Scientist: The target is Enhancer of rudimentary homolog: MSHTILLVQPTKRPEGRTYADYESVNECMEGVCKMYEEHLKRMNPNSPSITYDISQLFDFIDDLADLSCLVYRADTQTYQPYNKDWIKEKIYVLLRRQAHQAGK

The starting design is a 64-residue minibinder: DWATILDWLLSLARRAGSKEAIRMFREVRRAYRRAQGGDEEDEREFQRLFRELIEFLIEYFRRR

Predicted complex (target, then binder):
Amino acid sequence: MSHTILLVQPTKRPEGRTYADYESVNECMEGVCKMYEEHLKRMNPNSPSITYDISQLFDFIDDLADLSCLVYRADTQTYQPYNKDWIKEKIYVLLRRQAHQAGK
Amino acid sequence: DWATILDWLLSLARRAGSKEAIRMFREVRRAYRRAQGGDEEDEREFQRLFRELIEFLIEYFRRR
Repeated sequence: MSHTILLVQPTKRPEGRTYADYESVNECMEGVCKMYEEHLKRMNPNSPSITYDISQLFDFIDDLADLSCLVYRADTQTYQPYNKDWIKEKIYVLLRRQAHQAGK
Repeated sequence: DWATILDWLLSLARRAGSKEAIRMFREVRRAYRRAQGGDEEDEREFQRLFRELIEFLIEYFRRR
């Protein structure tokens, strides 16, 4: 369990910077997925359901001007920064694990 | 990349509108610059000040 802070800059404009915090890395990664799902709802307001594959999520992440997170490390009592590539890897692991558990 | 993260914290400190947050950010930035010399004590000081600023900003925005 590691306090995790997500830092989002959607466009090159710094005024659009936002953050959210989570109690774990997995909750943070779920939050990134939710952010994309809300984006899809805005882009497809007439669709009753939202589906996507991981490559579409990763393209969305790549289009963000910046995405990073800070993960608290209890052993050093410091926050460690991680970039888009790390976030994408953790999301991949999370979604693959969820797919196996759900029997999709 | 710490330089990008510090730019982020400046954005948050400005949004807070808190003179204390701005003063803390300036201390963190100075400590970061000192830590570029490679001294381990300077790095520990930077990390301590960085954590204090993060905790202050998170608490500040939770009360809002």

What does the site look like?

Colleague: It is mostly a surface of β-strands. The binder's helix 1 lies against target Leu7, Val8, Thr18, Tyr19, Leu70 and Pro81, and makes polar contacts with Arg17 in a target loop. Helix 3 covers target Ile5, Tyr19, Leu70 and Gln77 through Tyr79, with a salt bridge to Asp21. All structures and binding outcomes here come from computation, not experiment.

Scientist: Binder Asp7 has a salt bridge and a backbone hydrogen bond with target Arg17, and binder Ser11 hydrogen-bonds to the same arginine. What happens with Asp7→Glu and Ser11→Tyr?

Colleague: The pair is predicted to be deleterious, so the starting design remains the baseline. Tyr11 rests against target Pro14, Glu15 and Arg17 and hydrogen-bonds to the Glu15 backbone, but Glu7 only grazes Arg17. The new contacts may not repay the lost polar ones.

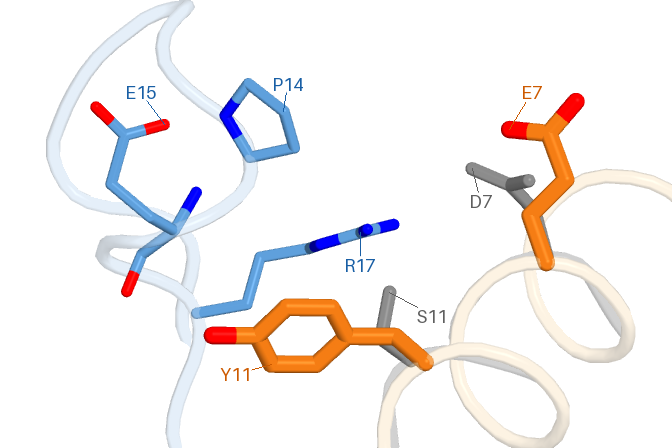
Binder Asp7→Glu and Ser11→Tyr, with old side chains gray, new ones orange, and target Pro14, Glu15 and Arg17 blue. Here and below, any dashes link polar atoms that lie close in one sampled model; the description keeps to bonds found in a majority of the models.

Scientist: In helix 3, Ile54 touches target Ile5 and Tyr79, while Arg62 pairs with target Asp21. What about Ile54→Lys with Arg62→Tyr?

Colleague: That design is predicted to be strongly deleterious. The binder cannot be placed reliably, so its new contacts are unknown. Putting a charge in a hydrophobic patch and removing a salt bridge could both contribute.

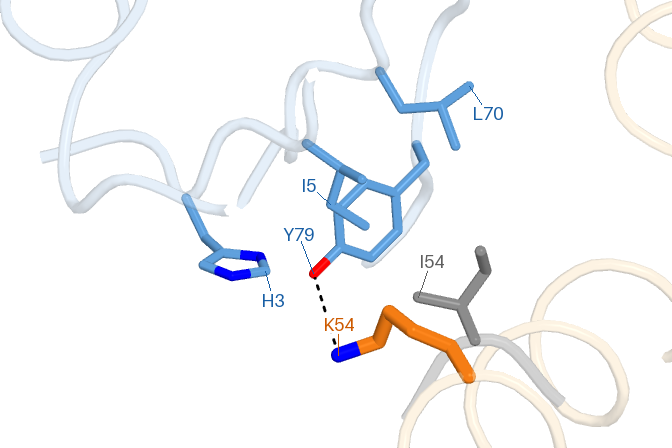
Binder Ile54→Lys with target His3, Ile5, Leu70 and Tyr79.

Scientist: Trp8, in helix 1, sits against target Leu7, Val8, Arg17 and Thr18. How does Trp8→Phe fare?

Colleague: It is predicted to be strongly beneficial and becomes the baseline. Phe8 keeps the same partners, and binder Ile54 now reaches target Leu70. The smaller ring probably fits better, letting the helices settle against the strands.

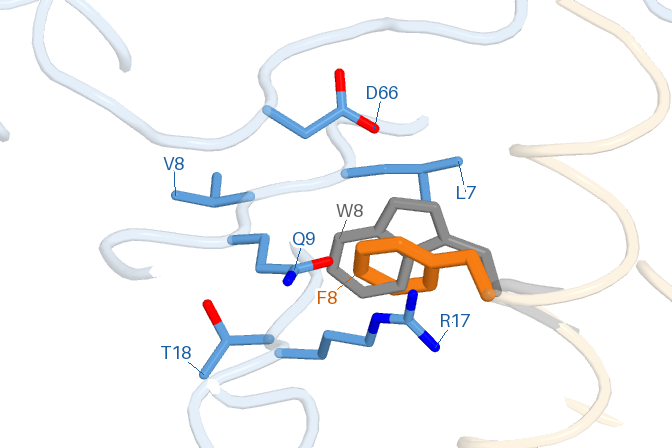
Binder Trp8→Phe among target Leu7, Val8, Gln9, Arg17, Thr18 and Asp66.

Scientist: Asp1, at the binder's N-terminus, has no lasting contact with the target. What does Asp1→Ser do?

Colleague: This substitution is predicted to be beneficial and is carried forward. Ser1 has no lasting contact either, so the interface does not explain the gain. Serine often caps the start of a helix, but so does aspartate.

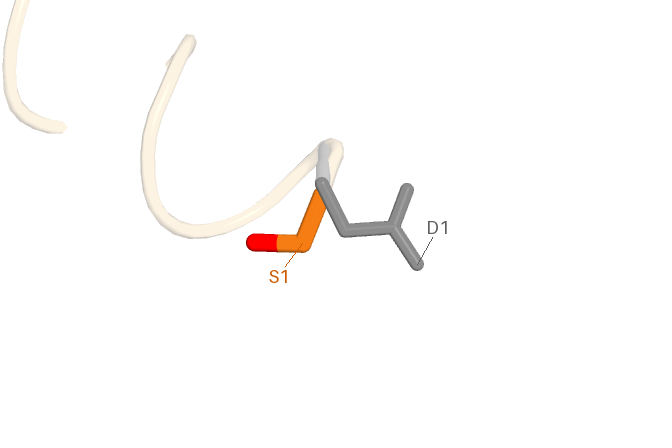
Binder Asp1→Ser, with no target residue near enough to draw.

Scientist: And Phe61→Asn, where the helix 3 ring leans on target Tyr19?

Colleague: It is predicted to be deleterious, so Phe61 stays. Asn61 still touches Tyr19 and adds a hydrogen bond to it, but a small amide probably cannot replace a broad hydrophobic surface.

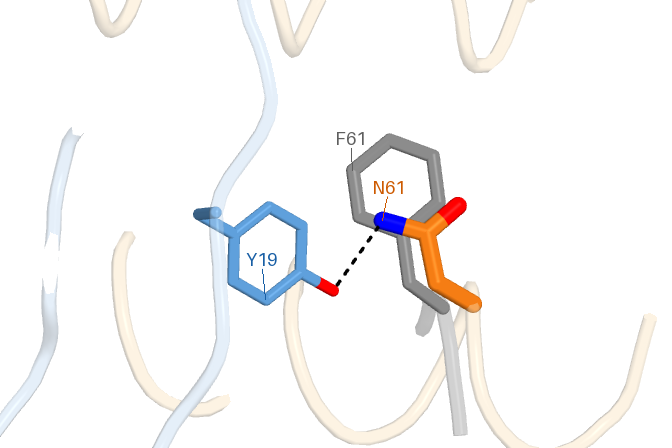
Binder Phe61→Asn beside target Tyr19.

Scientist: Take binder Asp7 again, with its salt bridge and backbone hydrogen bond to target Arg17. What about Asp7→Pro?

Colleague: Proline is predicted to be strongly deleterious. The backbone hydrogen bond survives and binder Ser11 now nestles against Arg17, but the salt bridge goes, and binder Leu12 leaves target Tyr19. Besides removing the charge, proline may distort helix 1.

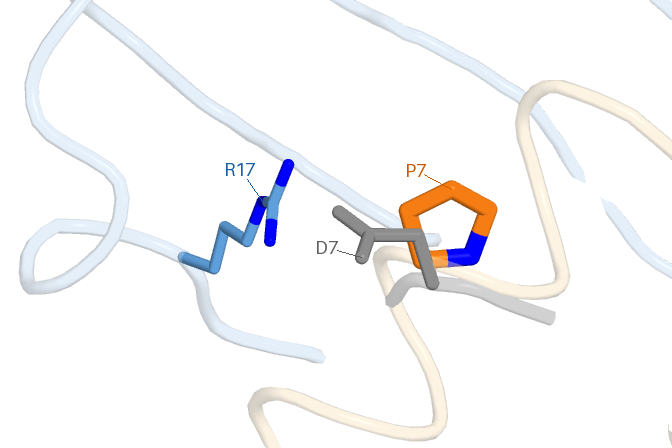
Binder Asp7→Pro beside target Arg17.

Scientist: Suppose that aspartate takes Asp7→Glu instead, together with Ile58→Asn in helix 3, where the isoleucine contacts target Ile5 and Tyr19.

Colleague: Together they are predicted to be strongly deleterious. Glu7 keeps the salt bridge without the backbone hydrogen bond, and Asn58 trades its hydrophobic contacts for a hydrogen bond to target Asp21. Helix 1 gains contacts with target Glu15 and Arg17, but binder Ile54 loses target Leu70. Poorer hydrophobic packing is a plausible cause, though neither substitution is isolated.

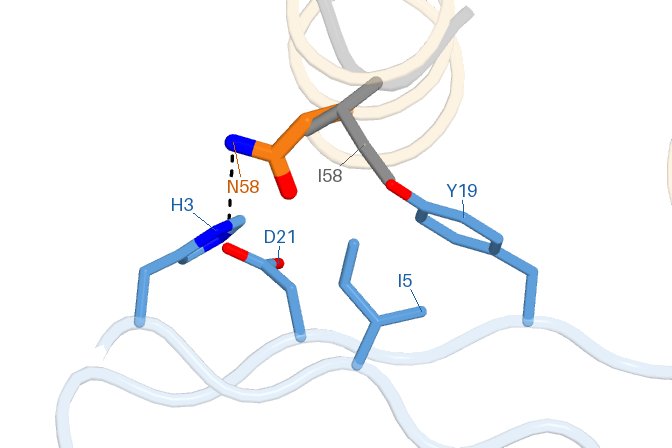
Binder Ile58→Asn with target His3, Ile5, Tyr19 and Asp21.

Scientist: What does Arg62→Lys do at the binder's salt bridge with target Asp21?

Colleague: It is predicted to be neutral, and the baseline keeps arginine. Lys62 forms the same bridge, suggesting that the positive charge matters more than the group carrying it.

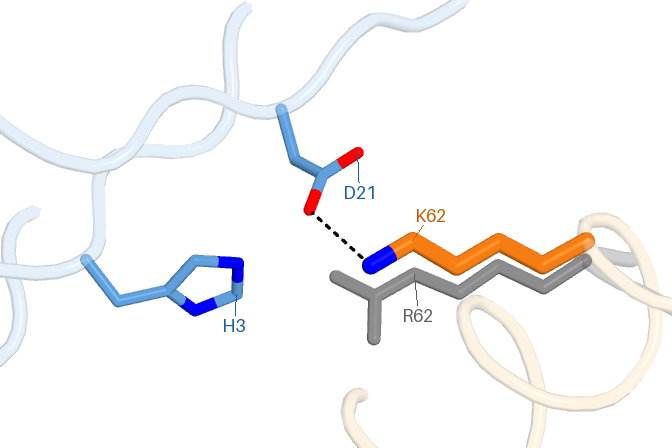
Binder Arg62→Lys near target His3 and Asp21.

Scientist: Binder Phe61 still rests on target Tyr19. How about Phe61→Lys?

Colleague: Lysine there is predicted to be deleterious. It lies along Tyr19 and hydrogen-bonds to its backbone, and binder Leu57 gains a backbone hydrogen bond to that tyrosine, but binder Ile58 loses contact with it. As with asparagine, added hydrogen bonds seem a poor exchange for the ring's packing.

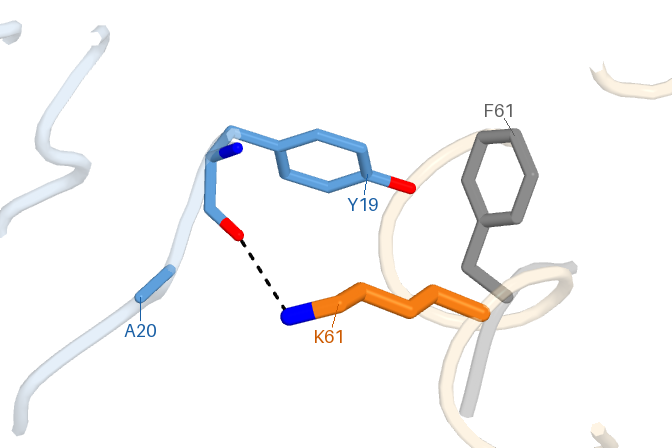
Binder Phe61→Lys beside target Tyr19 and Ala20.

Scientist: Trp2, at the start of helix 1, covers target Pro81. What happens with Trp2→Tyr?

Colleague: The design is predicted to be beneficial and becomes the baseline. Tyr2 still covers Pro81, a common pairing of aromatic ring and proline. Binder Phe50 loses target Tyr79, and binder Ile54 loses target Ile5, so the contacts offer no clear reason for the improvement.

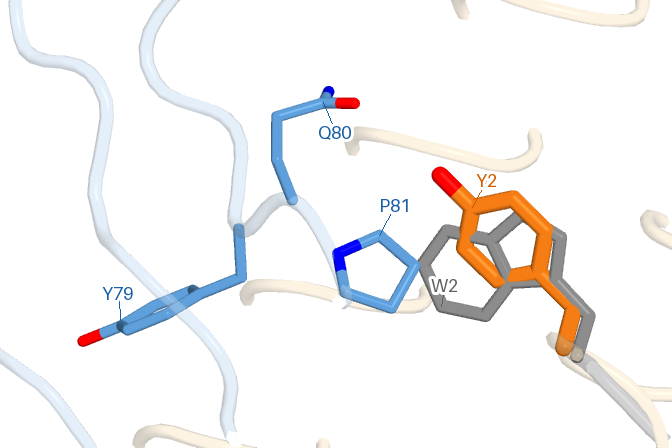
Binder Trp2→Tyr with target Tyr79, Gln80 and Pro81.

Scientist: And Ile58→Phe, where the binder's isoleucine meets target Ile5 and Tyr19?

Colleague: That is predicted to be neutral, so Ile58 stays. Phe58 touches both residues, while binder Asp7 loses its backbone hydrogen bond to target Arg17 and binder Phe8 loses target Thr18. A larger hydrophobic group appears to be tolerated without net gain.

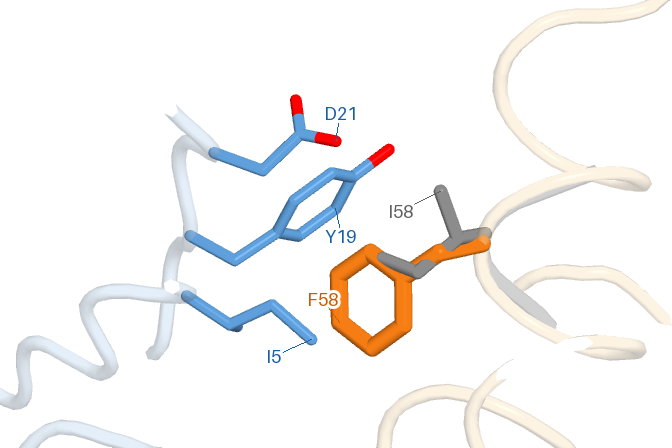
Binder Ile58→Phe with target Ile5, Tyr19 and Asp21.

Scientist: Binder Ser11 hydrogen-bonds to target Arg17, and Phe50 in helix 3 sits on target Leu70. What about Ser11→His with Phe50→Lys?

Colleague: The combination is predicted to be strongly deleterious, and no dependable binding arrangement emerges. Lysine may suit the leucine surface poorly, or histidine may crowd the arginine; their effects cannot be separated.

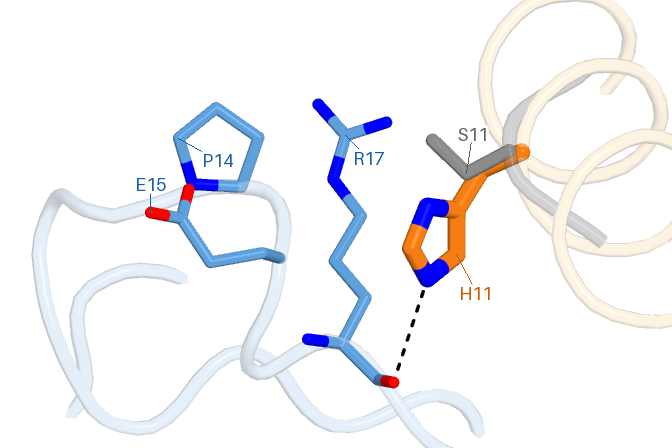
Binder Ser11→His near target Pro14, Glu15 and Arg17.

Scientist: Suppose the same serine takes Ser11→Thr, along with Arg64→Gln at the binder's C-terminus, which has no persistent target contact.

Colleague: This design is predicted to be beneficial, and both substitutions join the baseline. Thr11 keeps the hydrogen bond and also presses against target Arg17, while binder Arg15 gains a hydrogen bond to the backbone of target Glu15. Threonine's extra methyl group may explain the gain. Gln64 has no steady partner, but a contribution from it cannot be excluded.

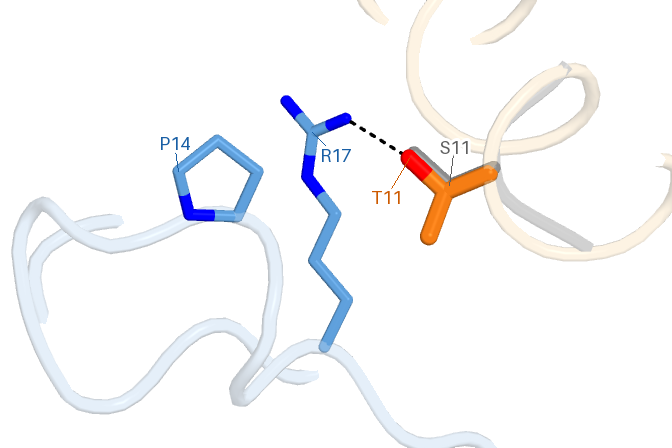
Binder Ser11→Thr near target Pro14 and Arg17.

Scientist: Binder Ile54 now contacts target Leu70 and Tyr79, and binder Phe61 contacts target Tyr19. How do Ile54→Gly and Phe61→Ile fare?

Colleague: They are predicted to be deleterious as a pair. The binder shifts, with Ile61 meeting target His3, Ile5, Tyr19 and Asp21, and Gly54 only brushing target Tyr72, Gln77 and Tyr79. Binder Leu57 reaches Tyr79, but the Asp7 salt bridge breaks, and binder Gln47 and Phe50 leave target Thr78 and Leu70, respectively. Glycine may remove a support that positions helix 3.

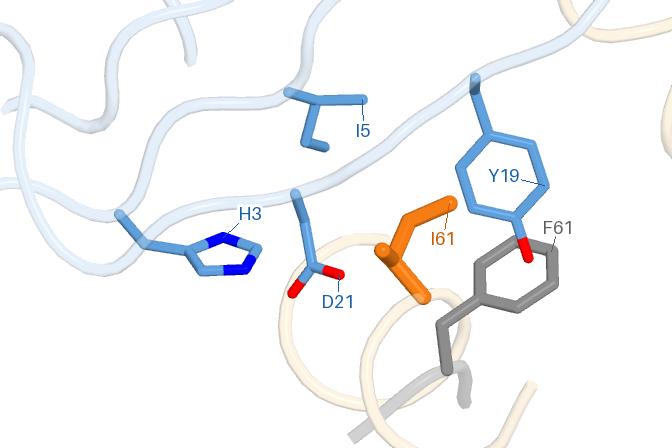
Binder Phe61→Ile with target His3, Ile5, Tyr19 and Asp21, the old binder superimposed on the new pose.

Scientist: Binder Phe8 lies against target Leu7, Val8, Arg17 and Thr18. What does Phe8→Tyr do?

Colleague: Adding that hydroxyl is predicted to be deleterious. Tyr8 hydrogen-bonds to the Val8 backbone and keeps the other contacts except Thr18. The bond may not repay the cost of taking the hydroxyl out of water. Since tryptophan also trails phenylalanine, the site seems to prefer a compact, nonpolar ring.

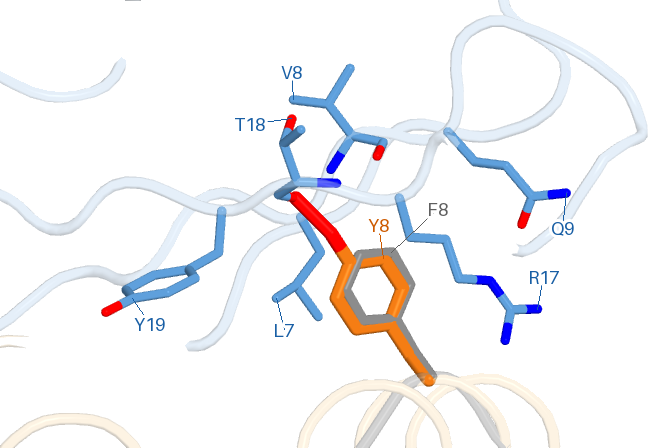
Binder Phe8→Tyr among target Leu7, Val8, Gln9, Arg17, Thr18 and Tyr19.

Scientist: What about Ile54→Val with Glu55→Pro in helix 3? The isoleucine touches target Leu70 and Tyr79, and the glutamate just skims Tyr79.

Colleague: That design is predicted to be strongly deleterious. Val54 meets target Tyr72, Thr78 and Tyr79, and Pro55 has no lasting contact. Binder Leu57 and Ile58 gain target Tyr79, and binder Phe61 gains target Ile5, but the Asp7 salt bridge and the Gln47 and Phe50 contacts are lost. Proline may bend the helix, although the same losses in the Gly54 design suggest that shrinking position 54 also matters.

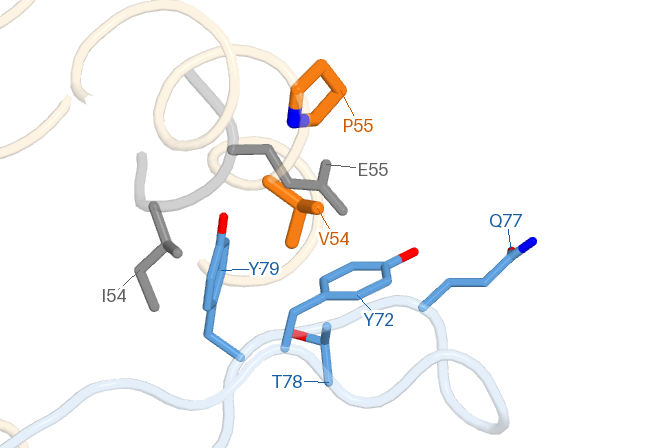
Binder Ile54→Val and Glu55→Pro with target Tyr72, Gln77, Thr78 and Tyr79, the old binder superimposed on the new pose.

Scientist: Which design is best overall?

Colleague: The one carrying Asp1→Ser, Trp2→Tyr, Trp8→Phe, Ser11→Thr and Arg64→Gln. Its interface is confidently modelled, and it is predicted to be far better than the start: SYATILDFLLTLARRAGSKEAIRMFREVRRAYRRAQGGDEEDEREFQRLFRELIEFLIEYFRRQ

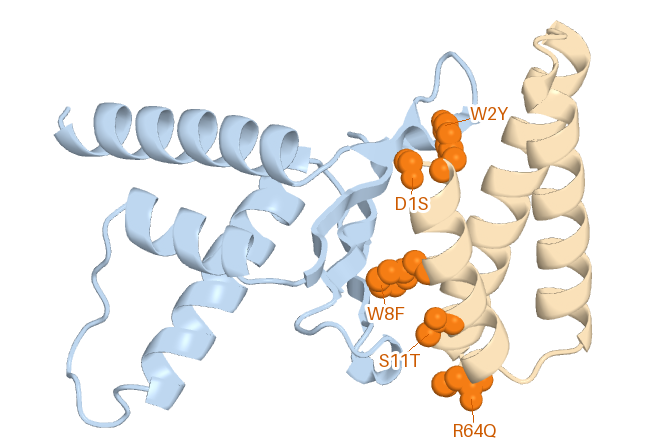
The final complex, with the target pale blue, the binder pale orange and side chains that differ from the start as orange spheres.

Scientist: So what does this target want from a binder?

Colleague: The predictions favor hydrophobic packing across the strands, flanked by salt bridges. On helix 1, that means phenylalanine at position 8 against target Leu7 and Val8, tyrosine at 2 over target Pro81, and nonpolar Ile5 and Leu12 alongside. Target Arg17 is best served by binder Asp7, a small hydroxyl side chain at 11, probably threonine, and Arg15 reaching its backbone.

On helix 3, they favor Phe50 and Ile54 over target Leu70, Ile54 and Arg51 against target Tyr79, isoleucine or phenylalanine at 58, and phenylalanine at 61 on target Tyr19. Either arginine or lysine at 62 can pair with target Asp21.

They disfavor a larger or more polar ring at binder position 8, polar side chains at 61, and proline within the helices. Designs with combined substitutions also caution against bulky residues at 11, small ones at 54, and polar or charged ones at 50, 54 or 58. Across this surface, new hydrogen bonds are not expected to make up for lost hydrophobic packing.